# Mutating a helical minibinder against a bacterial anti-sigma factor antagonist

Target, the anti-sigma factor antagonist: MSTQPKRRGLEVEDHGEITVVNFIDKKILDEQSIQKIGEDLFSLVDELGRKKILINFSNVEYLSSAALGKFITLNKKVNASGGKLVMCNINDDIFEVFEITKLNKLFNILKDEQTGLQAF

Starting minibinder, 92 residues: RRRRRRRRREEEEEEEAEARLIRLLRLGQPAAAALVIFRQLKDLGSDLDDEELIEAAVEIALNVFRRYFPDASPRRIERFRSDARELLRALV

The predicted pose of the binder on its target:
Amino acid sequence: MSTQPKRRGLEVEDHGEITVVNFIDKKILDEQSIQKIGEDLFSLVDELGRKKILINFSNVEYLSSAALGKFITLNKKVNASGGKLVMCNINDDIFEVFEITKLNKLFNILKDEQTGLQAF
Amino acid sequence: RRRRRRRRREEEEEEEAEARLIRLLRLGQPAAAALVIFRQLKDLGSDLDDEELIEAAVEIALNVFRRYFPDASPRRIERFRSDARELLRALV
Repeated sequence: MSTQPKRRGLEVEDHGEITVVNFIDKKILDEQSIQKIGEDLFSLVDELGRKKILINFSNVEYLSSAALGKFITLNKKVNASGGKLVMCNINDDIFEVFEITKLNKLFNILKDEQTGLQAF
Repeated sequence: RRRRRRRRREEEEEEEAEARLIRLLRLGQPAAAALVIFRQLKDLGSDLDDEELIEAAVEIALNVFRRYFPDASPRRIERFRSDARELLRALV
């Protein structure tokens, strides 16, 4: 577990082969923050070659529609590299958006971090 | 009998889908509404390419949005188009 931030907007730690991503900000709303988070997420695949990525939304209270595109793109990158992306701890309001849009069918969404770590 | 059962199911699904679109719009998620419409168009088996489907979905979602928010500013409408296009292009 790293004691220093490796990504602005994100905290990244390893659990064996699994890369666990946590968000520092509770609200992912503004264009600059969304762009930076996207770049940091994509670098995990493109630069660091991470194949097993668990995204923990426990700190995220609000997620704009524009941010959804970044997660769709990340999912494509991870799958194309032969990896697996899992999401966990999505609150009820955000999960409803996933259900309505059927993004819950695209992503592997699990209840919590423990269950998410077991999905690899 | 079979025709009535299928029509009733289709009406219930359409009403539920419309309610979900309205809910997304009320939640301030207009780009997500366009995604719902895009998926519906893809399910119909259209011959349109992805870019054509994206533009169709955005315009349909915008028409629904304008009916429920008739006083939306031009800036809000343009933000709607931009966000919806960006989201759908990531999907394809």

The site spans two helical stretches of the target. One carries Ser65, Leu68, Ile72 and Lys76 and follows the loop from Tyr62 to Ser64. The other presents acidic Asp93 and Glu96 beside a largely nonpolar patch of Val97, Ile100 and Thr101, then leads into a loop with Lys102 and Leu103.

Each effect below comes from scoring a predicted interface, so neither structures nor outcomes are measured.

## 1. Gln29Asn and Asp49Thr

Binder Gln29, in a loop, hydrogen-bonds to target Ser65, including its backbone, and touches Val97. Asp49, in another loop, has no steady contact. The variant scores above the start and becomes the incumbent. Asn29 bonds to the backbones of both Leu63 and Ser65 and still touches Val97. The shorter amide probably fits this backbone better, though Asp49Thr may contribute.

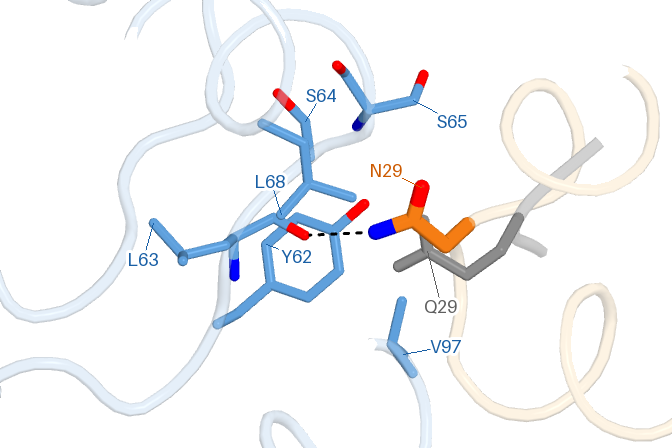
Gln29Asn beside target Leu63, Ser65 and Val97, with the old side chain gray, the new one orange and target residues blue. Throughout, dashed lines are the polar contacts of just the one model drawn; the discussion ignores those that don't recur across predictions.

## 2. Arg26Glu and Leu35Met

Binder Arg26, on helix 1, has no steady target partner, while Leu35, on helix 2, rests against target Thr101 and Leu103. Predicted affinity decreases sharply, and the binder cannot be placed reliably. Flexible methionine may fill the patch less well than branched leucine, but the charge reversal confounds that reading.

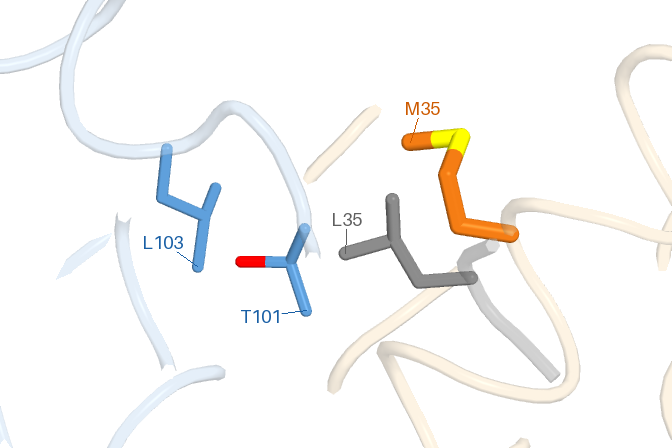
Leu35Met, overlaid on the earlier pose, with target Thr101 and Leu103.

## 3. Leu35Phe, Arg79Leu and Val92Phe

Binder Leu35 contacts target Thr101 and Leu103, Arg79 on helix 4 grazes target Glu31, and the terminal Val92 backbone bonds to target Lys76. This variant scores far below the incumbent and yields no dependable pose. A ring at 35 may be too bulky, although any of the three mutations could be responsible.

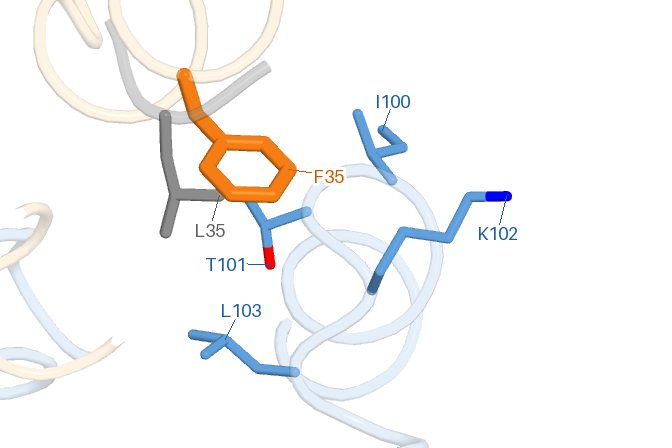
Leu35Phe, overlaid on the earlier pose, with target Ile100 through Leu103.

## 4. Arg20Gln

On helix 1, binder Arg20 lies against target Ile100. Predicted affinity is essentially unchanged, and the incumbent stays. Gln20 keeps the contact, while binder Asn29 and the Ala32 backbone gain hydrogen bonds to target Ser65. Ile100 seems to need only the side chain's nonpolar stem.

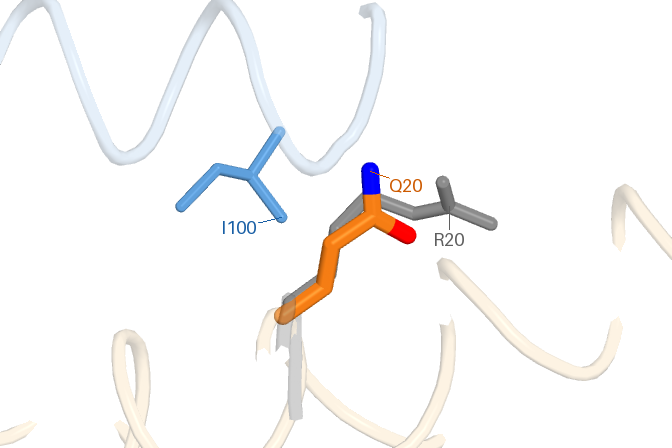
Arg20Gln beside target Ile100.

## 5. Leu91Tyr

Binder Leu91, at the end of helix 4, bonds to target Lys76 through its backbone. The mutation is predicted to improve binding and is carried forward. Tyr91 keeps that bond and adds packing against target Ile72 and Leu103. Covering this nonpolar surface with a ring apparently outweighs a lost hydrogen bond from binder Arg39 to the target Thr101 backbone.

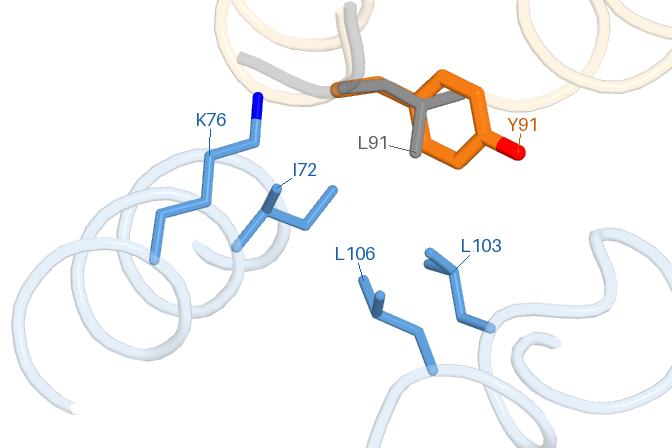
Leu91Tyr among target Ile72, Lys76, Leu103 and Leu106.

## 6. Ala31Pro, Ile37Val and Asp83Glu

Binder Ala31 on helix 2 and Asp83 on helix 4 both brush target Ser65, while Ile37 on helix 2 makes no steady contact. Predicted affinity decreases greatly. Pro31 packs against Ser65 and Glu83 hydrogen-bonds to it, so the contacts do not explain the loss. Proline may strain the backbone, or valine may loosen the binder's fold.

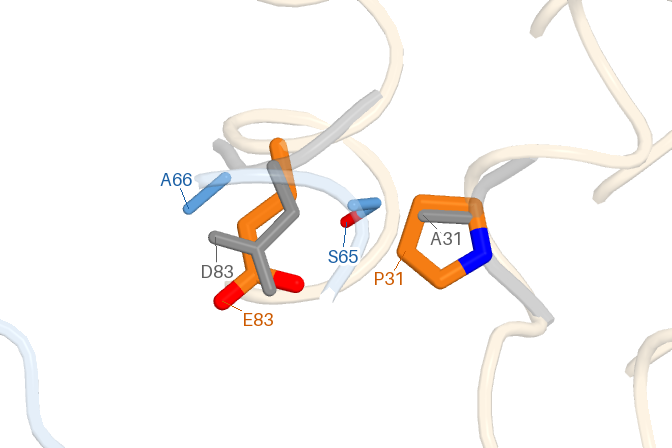
Ala31Pro and Asp83Glu near target Ser65 and Ala66.

## 7. Arg20Glu and Arg39Asn

Binder Arg20 touches target Ile100, and Arg39 on helix 2 leans on target Lys102. The variant scores level with the incumbent and is not kept. Glu20 still meets Ile100, Asn39 only skims Thr101 and Lys102, and binder Arg23 stops packing against target Glu96. Neither replaced positive charge appears essential.

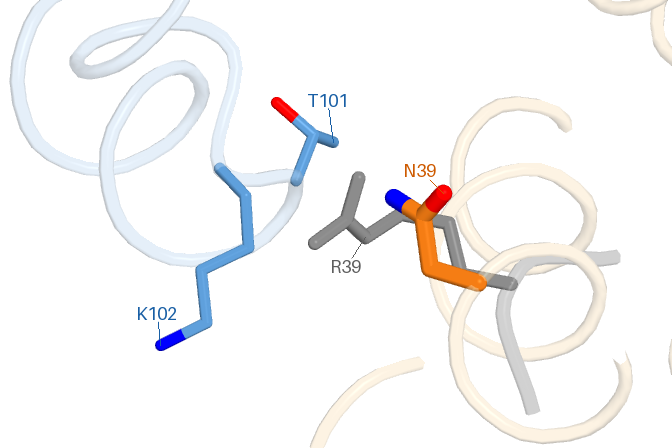
Arg39Asn beside target Thr101 and Lys102.

## 8. Leu27Lys, Pro30Lys and Glu86Lys

Binder Leu27 on helix 1 covers target Asp93, Glu96 and Val97. Pro30 on helix 2 has no steady contact, and Glu86 on helix 4 forms a salt bridge with target Lys70. The set is predicted to impair binding severely, leaving no trustworthy pose. Plausible costs include burying a charge against Val97 and setting Lys86 opposite another lysine.

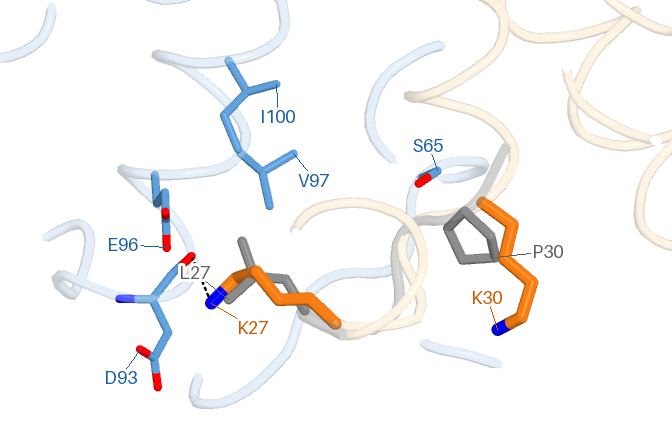
Leu27Lys and Pro30Lys, overlaid on the earlier pose, with target Ser65, Asp93, Glu96 and Val97.

## 9. Leu87Asn

Binder Leu87, on helix 4, sits against target Leu68. With this single mutation, the design scores far below the incumbent. The binder adopts a different pose, in which Asn87 has no steady contact. The leucine pair likely forms a hydrophobic anchor that a polar amide cannot supply.

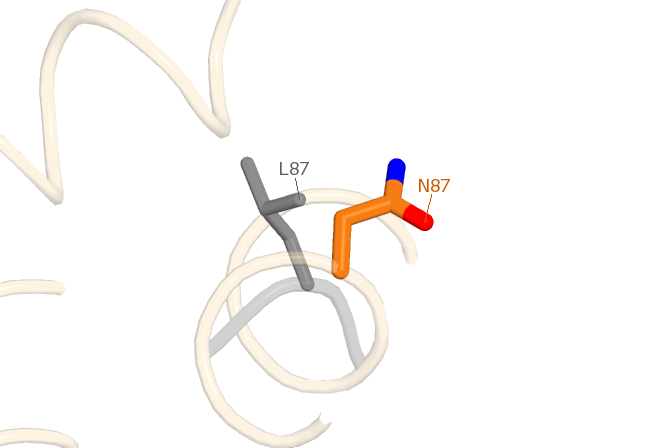
Leu87Asn, with the earlier binder overlaid on the variant's pose.

## 10. Arg23His

Binder Arg23, on helix 1, lies across target Glu96 and Ile100 and forms a salt bridge with Glu96. Predicted affinity decreases. His23 touches both residues, and binder Asn29 gains contact with target Ser64, but the bridge becomes a hydrogen bond. Mostly neutral histidine is probably a poorer partner for the carboxylate.

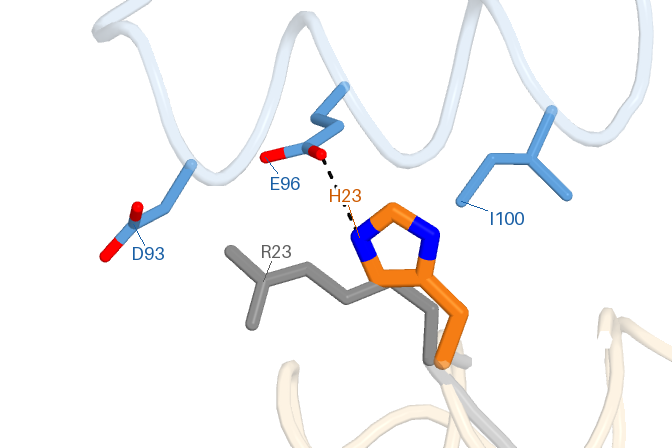
Arg23His near target Asp93, Glu96 and Ile100.

## 11. Arg2Asn, Arg26Glu and Asp43Glu

Binder Arg2 in the opening loop, Arg26 on helix 1 and Asp43 on helix 2 all lack steady target contacts. Predicted affinity increases, and all three mutations join the incumbent. The new residues make no steady contacts either, leaving the gain unexplained. Glu26 is tolerated here, which casts suspicion on Leu35Met, or the pairing, in variant 2.

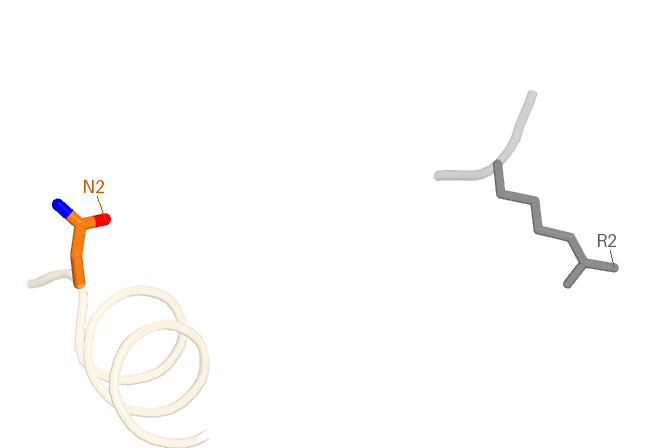
Arg2Asn, with the earlier binder overlaid on the variant's pose.

## 12. Leu35Met and Asp47Glu

Binder Leu35 meets target Thr101 and Leu103, while loop residue Asp47 has no steady partner. The pair scores below the incumbent. Met35 keeps both contacts, but binder Tyr91 loses Leu103 and the Ala32 backbone loses its bond to target Ser65. Methionine may unsettle neighboring packing, though it is not tested alone.

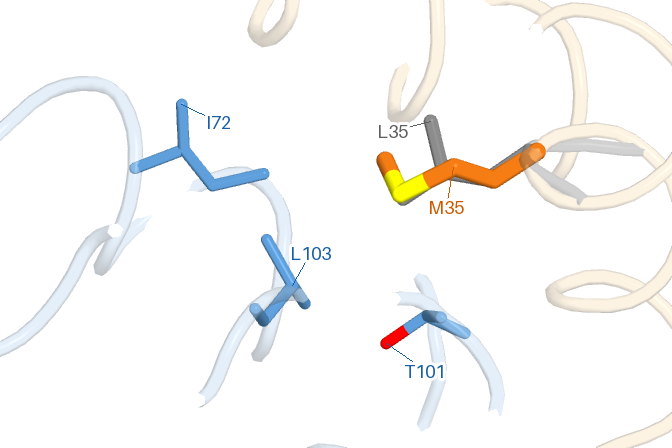
Leu35Met among target Ile72, Thr101 and Leu103.

## 13. Leu27Arg, Gly28Trp and Ala31Met

Binder Leu27 contacts target Asp93, Glu96 and Val97, the backbone of loop residue Gly28 bonds to target Tyr62, and Ala31 grazes target Ser65. A large decrease in predicted affinity follows, with no reliable placement of the binder. Three larger side chains may overcrowd this closely fitted turn.

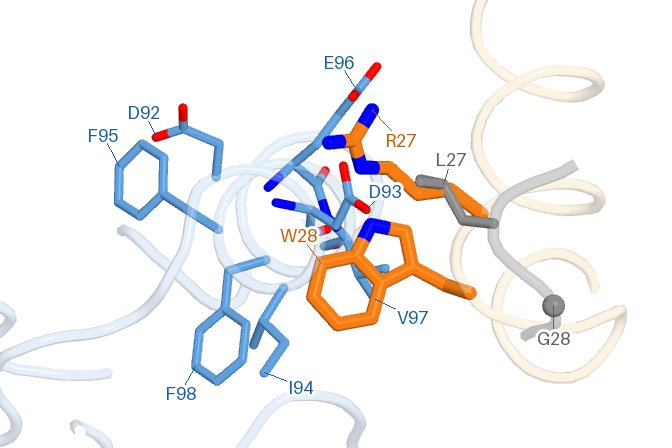
Leu27Arg and Gly28Trp, overlaid on the earlier pose, with target Asp92 through Phe98.

## 14. Arg23Ile and Asp83Glu

Binder Arg23 pairs with target Glu96 and touches Ile100, while Asp83 lightly contacts target Ser65 and Ala66. The mutations are predicted to impair binding. Ile23 preserves the packing without the salt bridge, Glu83 just reaches Ser65, and binder Glu86 loses its bridge to target Lys70. Lost charge pairing is a likely cause, consistent with Arg23His.

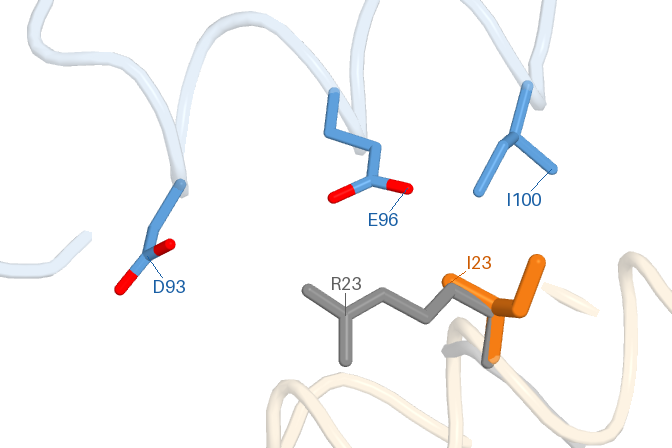
Arg23Ile near target Asp93, Glu96 and Ile100.

## 15. Glu14Ala, Arg20Lys and Ile60Gln

Binder Arg20 rests on target Ile100, whereas Glu14 on helix 1 and Ile60 on helix 3 have no steady contacts. This variant scores above the incumbent and replaces it. Lys20 keeps the Ile100 contact and the other two add none, so the interface offers no clear explanation. Alanine might stabilize helix 1, but its effect is not isolated.

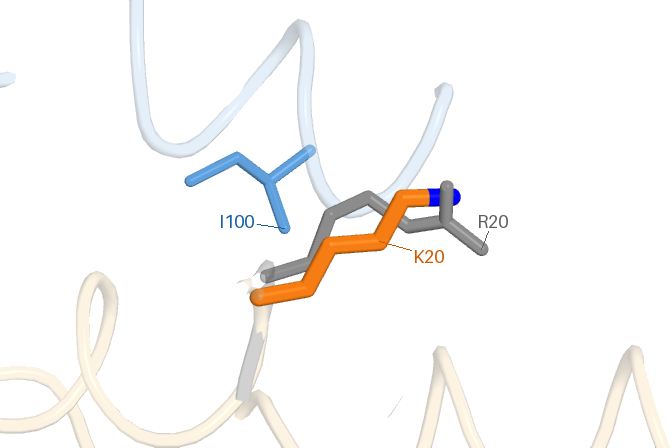
Arg20Lys beside target Ile100.

## 16. Leu27Tyr and Arg79Lys

Binder Leu27 lies on target Asp93, Glu96 and Val97, and Arg79 now bonds to the backbone of target Leu29. Predicted affinity decreases steeply. Tyr27 keeps Val97 but shifts to target Tyr62 and bonds to the Leu63 backbone, while Lys79 has no steady contact. Binder Asn29 trades packing against Val97 for Ser65, Arg23 loses its packing against Glu96, and Ala32 loses its Ser65 bond. The ring may displace the adjacent loop, and losing arginine's reach may add to the cost.

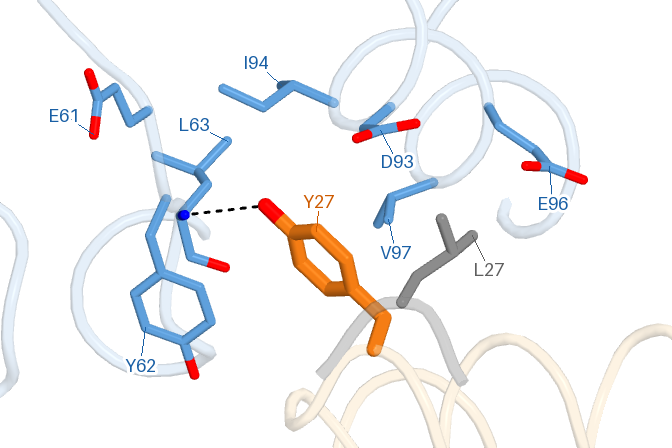
Leu27Tyr among target Tyr62, Leu63, Asp93, Glu96 and Val97.

## 17. Arg39Asn

Binder Arg39, which touches target Lys102, now changes alone. Predicted affinity holds about steady, and the incumbent keeps arginine. Asn39 makes only glancing contact with Thr101 and Lys102. The binder's Val92 backbone gains a bond to target Lys76, while Asn29 and Ala32 each lose one to Ser65. As in variant 7, the Lys102 contact seems to matter little.

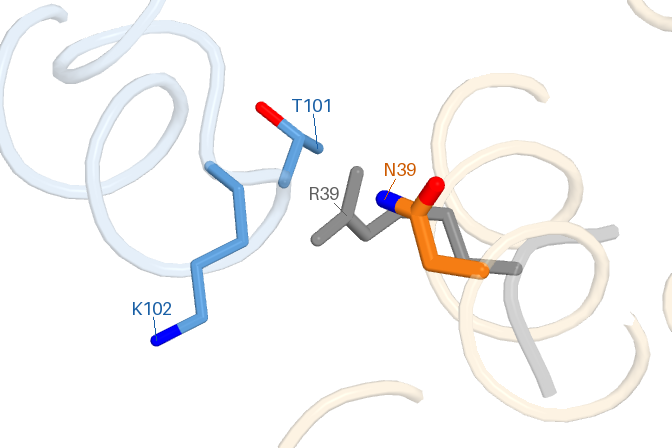
Arg39Asn near target Thr101 and Lys102.

## The final design

Variant 15 is the best overall, scoring far above the start with a confidently predicted interface. It carries Arg2Asn, Glu14Ala, Arg20Lys, Arg26Glu, Gln29Asn, Asp43Glu, Asp49Thr, Ile60Gln and Leu91Tyr.

Final sequence: RNRRRRRRREEEEAEEAEAKLIRLLELGNPAAAALVIFRQLKELGSDLTDEELIEAAVEQALNVFRRYFPDASPRRIERFRSDARELLRAYV

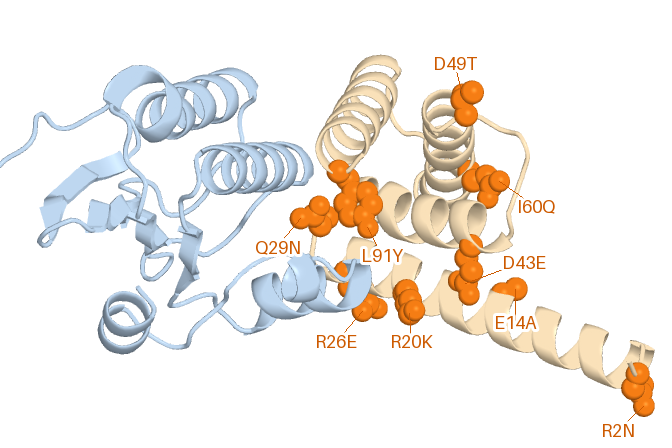
The final complex, with the target pale blue, the binder pale orange and side chains that differ from the start as orange spheres.

## What this target wants

The predictions favor hydrophobic coverage of both target stretches. Single mutations support binder Leu87 against target Leu68 and aromatic Tyr91 against Ile72 and Leu103. Leucine also appears preferred at binder positions 27 and 35, although every replacement there comes with other mutations. Binder Leu24 and Val36 cover the patch around target Ile100 but remain untested.

Among polar contacts, the predictions favor arginine at binder position 23, paired with target Glu96, and probably a compact Gly28 and Asn29 turn that hydrogen-bonds to target Tyr62, Leu63 and Ser65. Binder position 20 accepts several long polar side chains, and position 39 tolerates asparagine.

The predictions argue against a small polar residue at binder position 87 and against removing the positive charge at 23. Less certainly, they disfavor added bulk or charge at 27, crowding at 28 and 31, methionine or phenylalanine at 35, and replacing Arg79 or Glu86.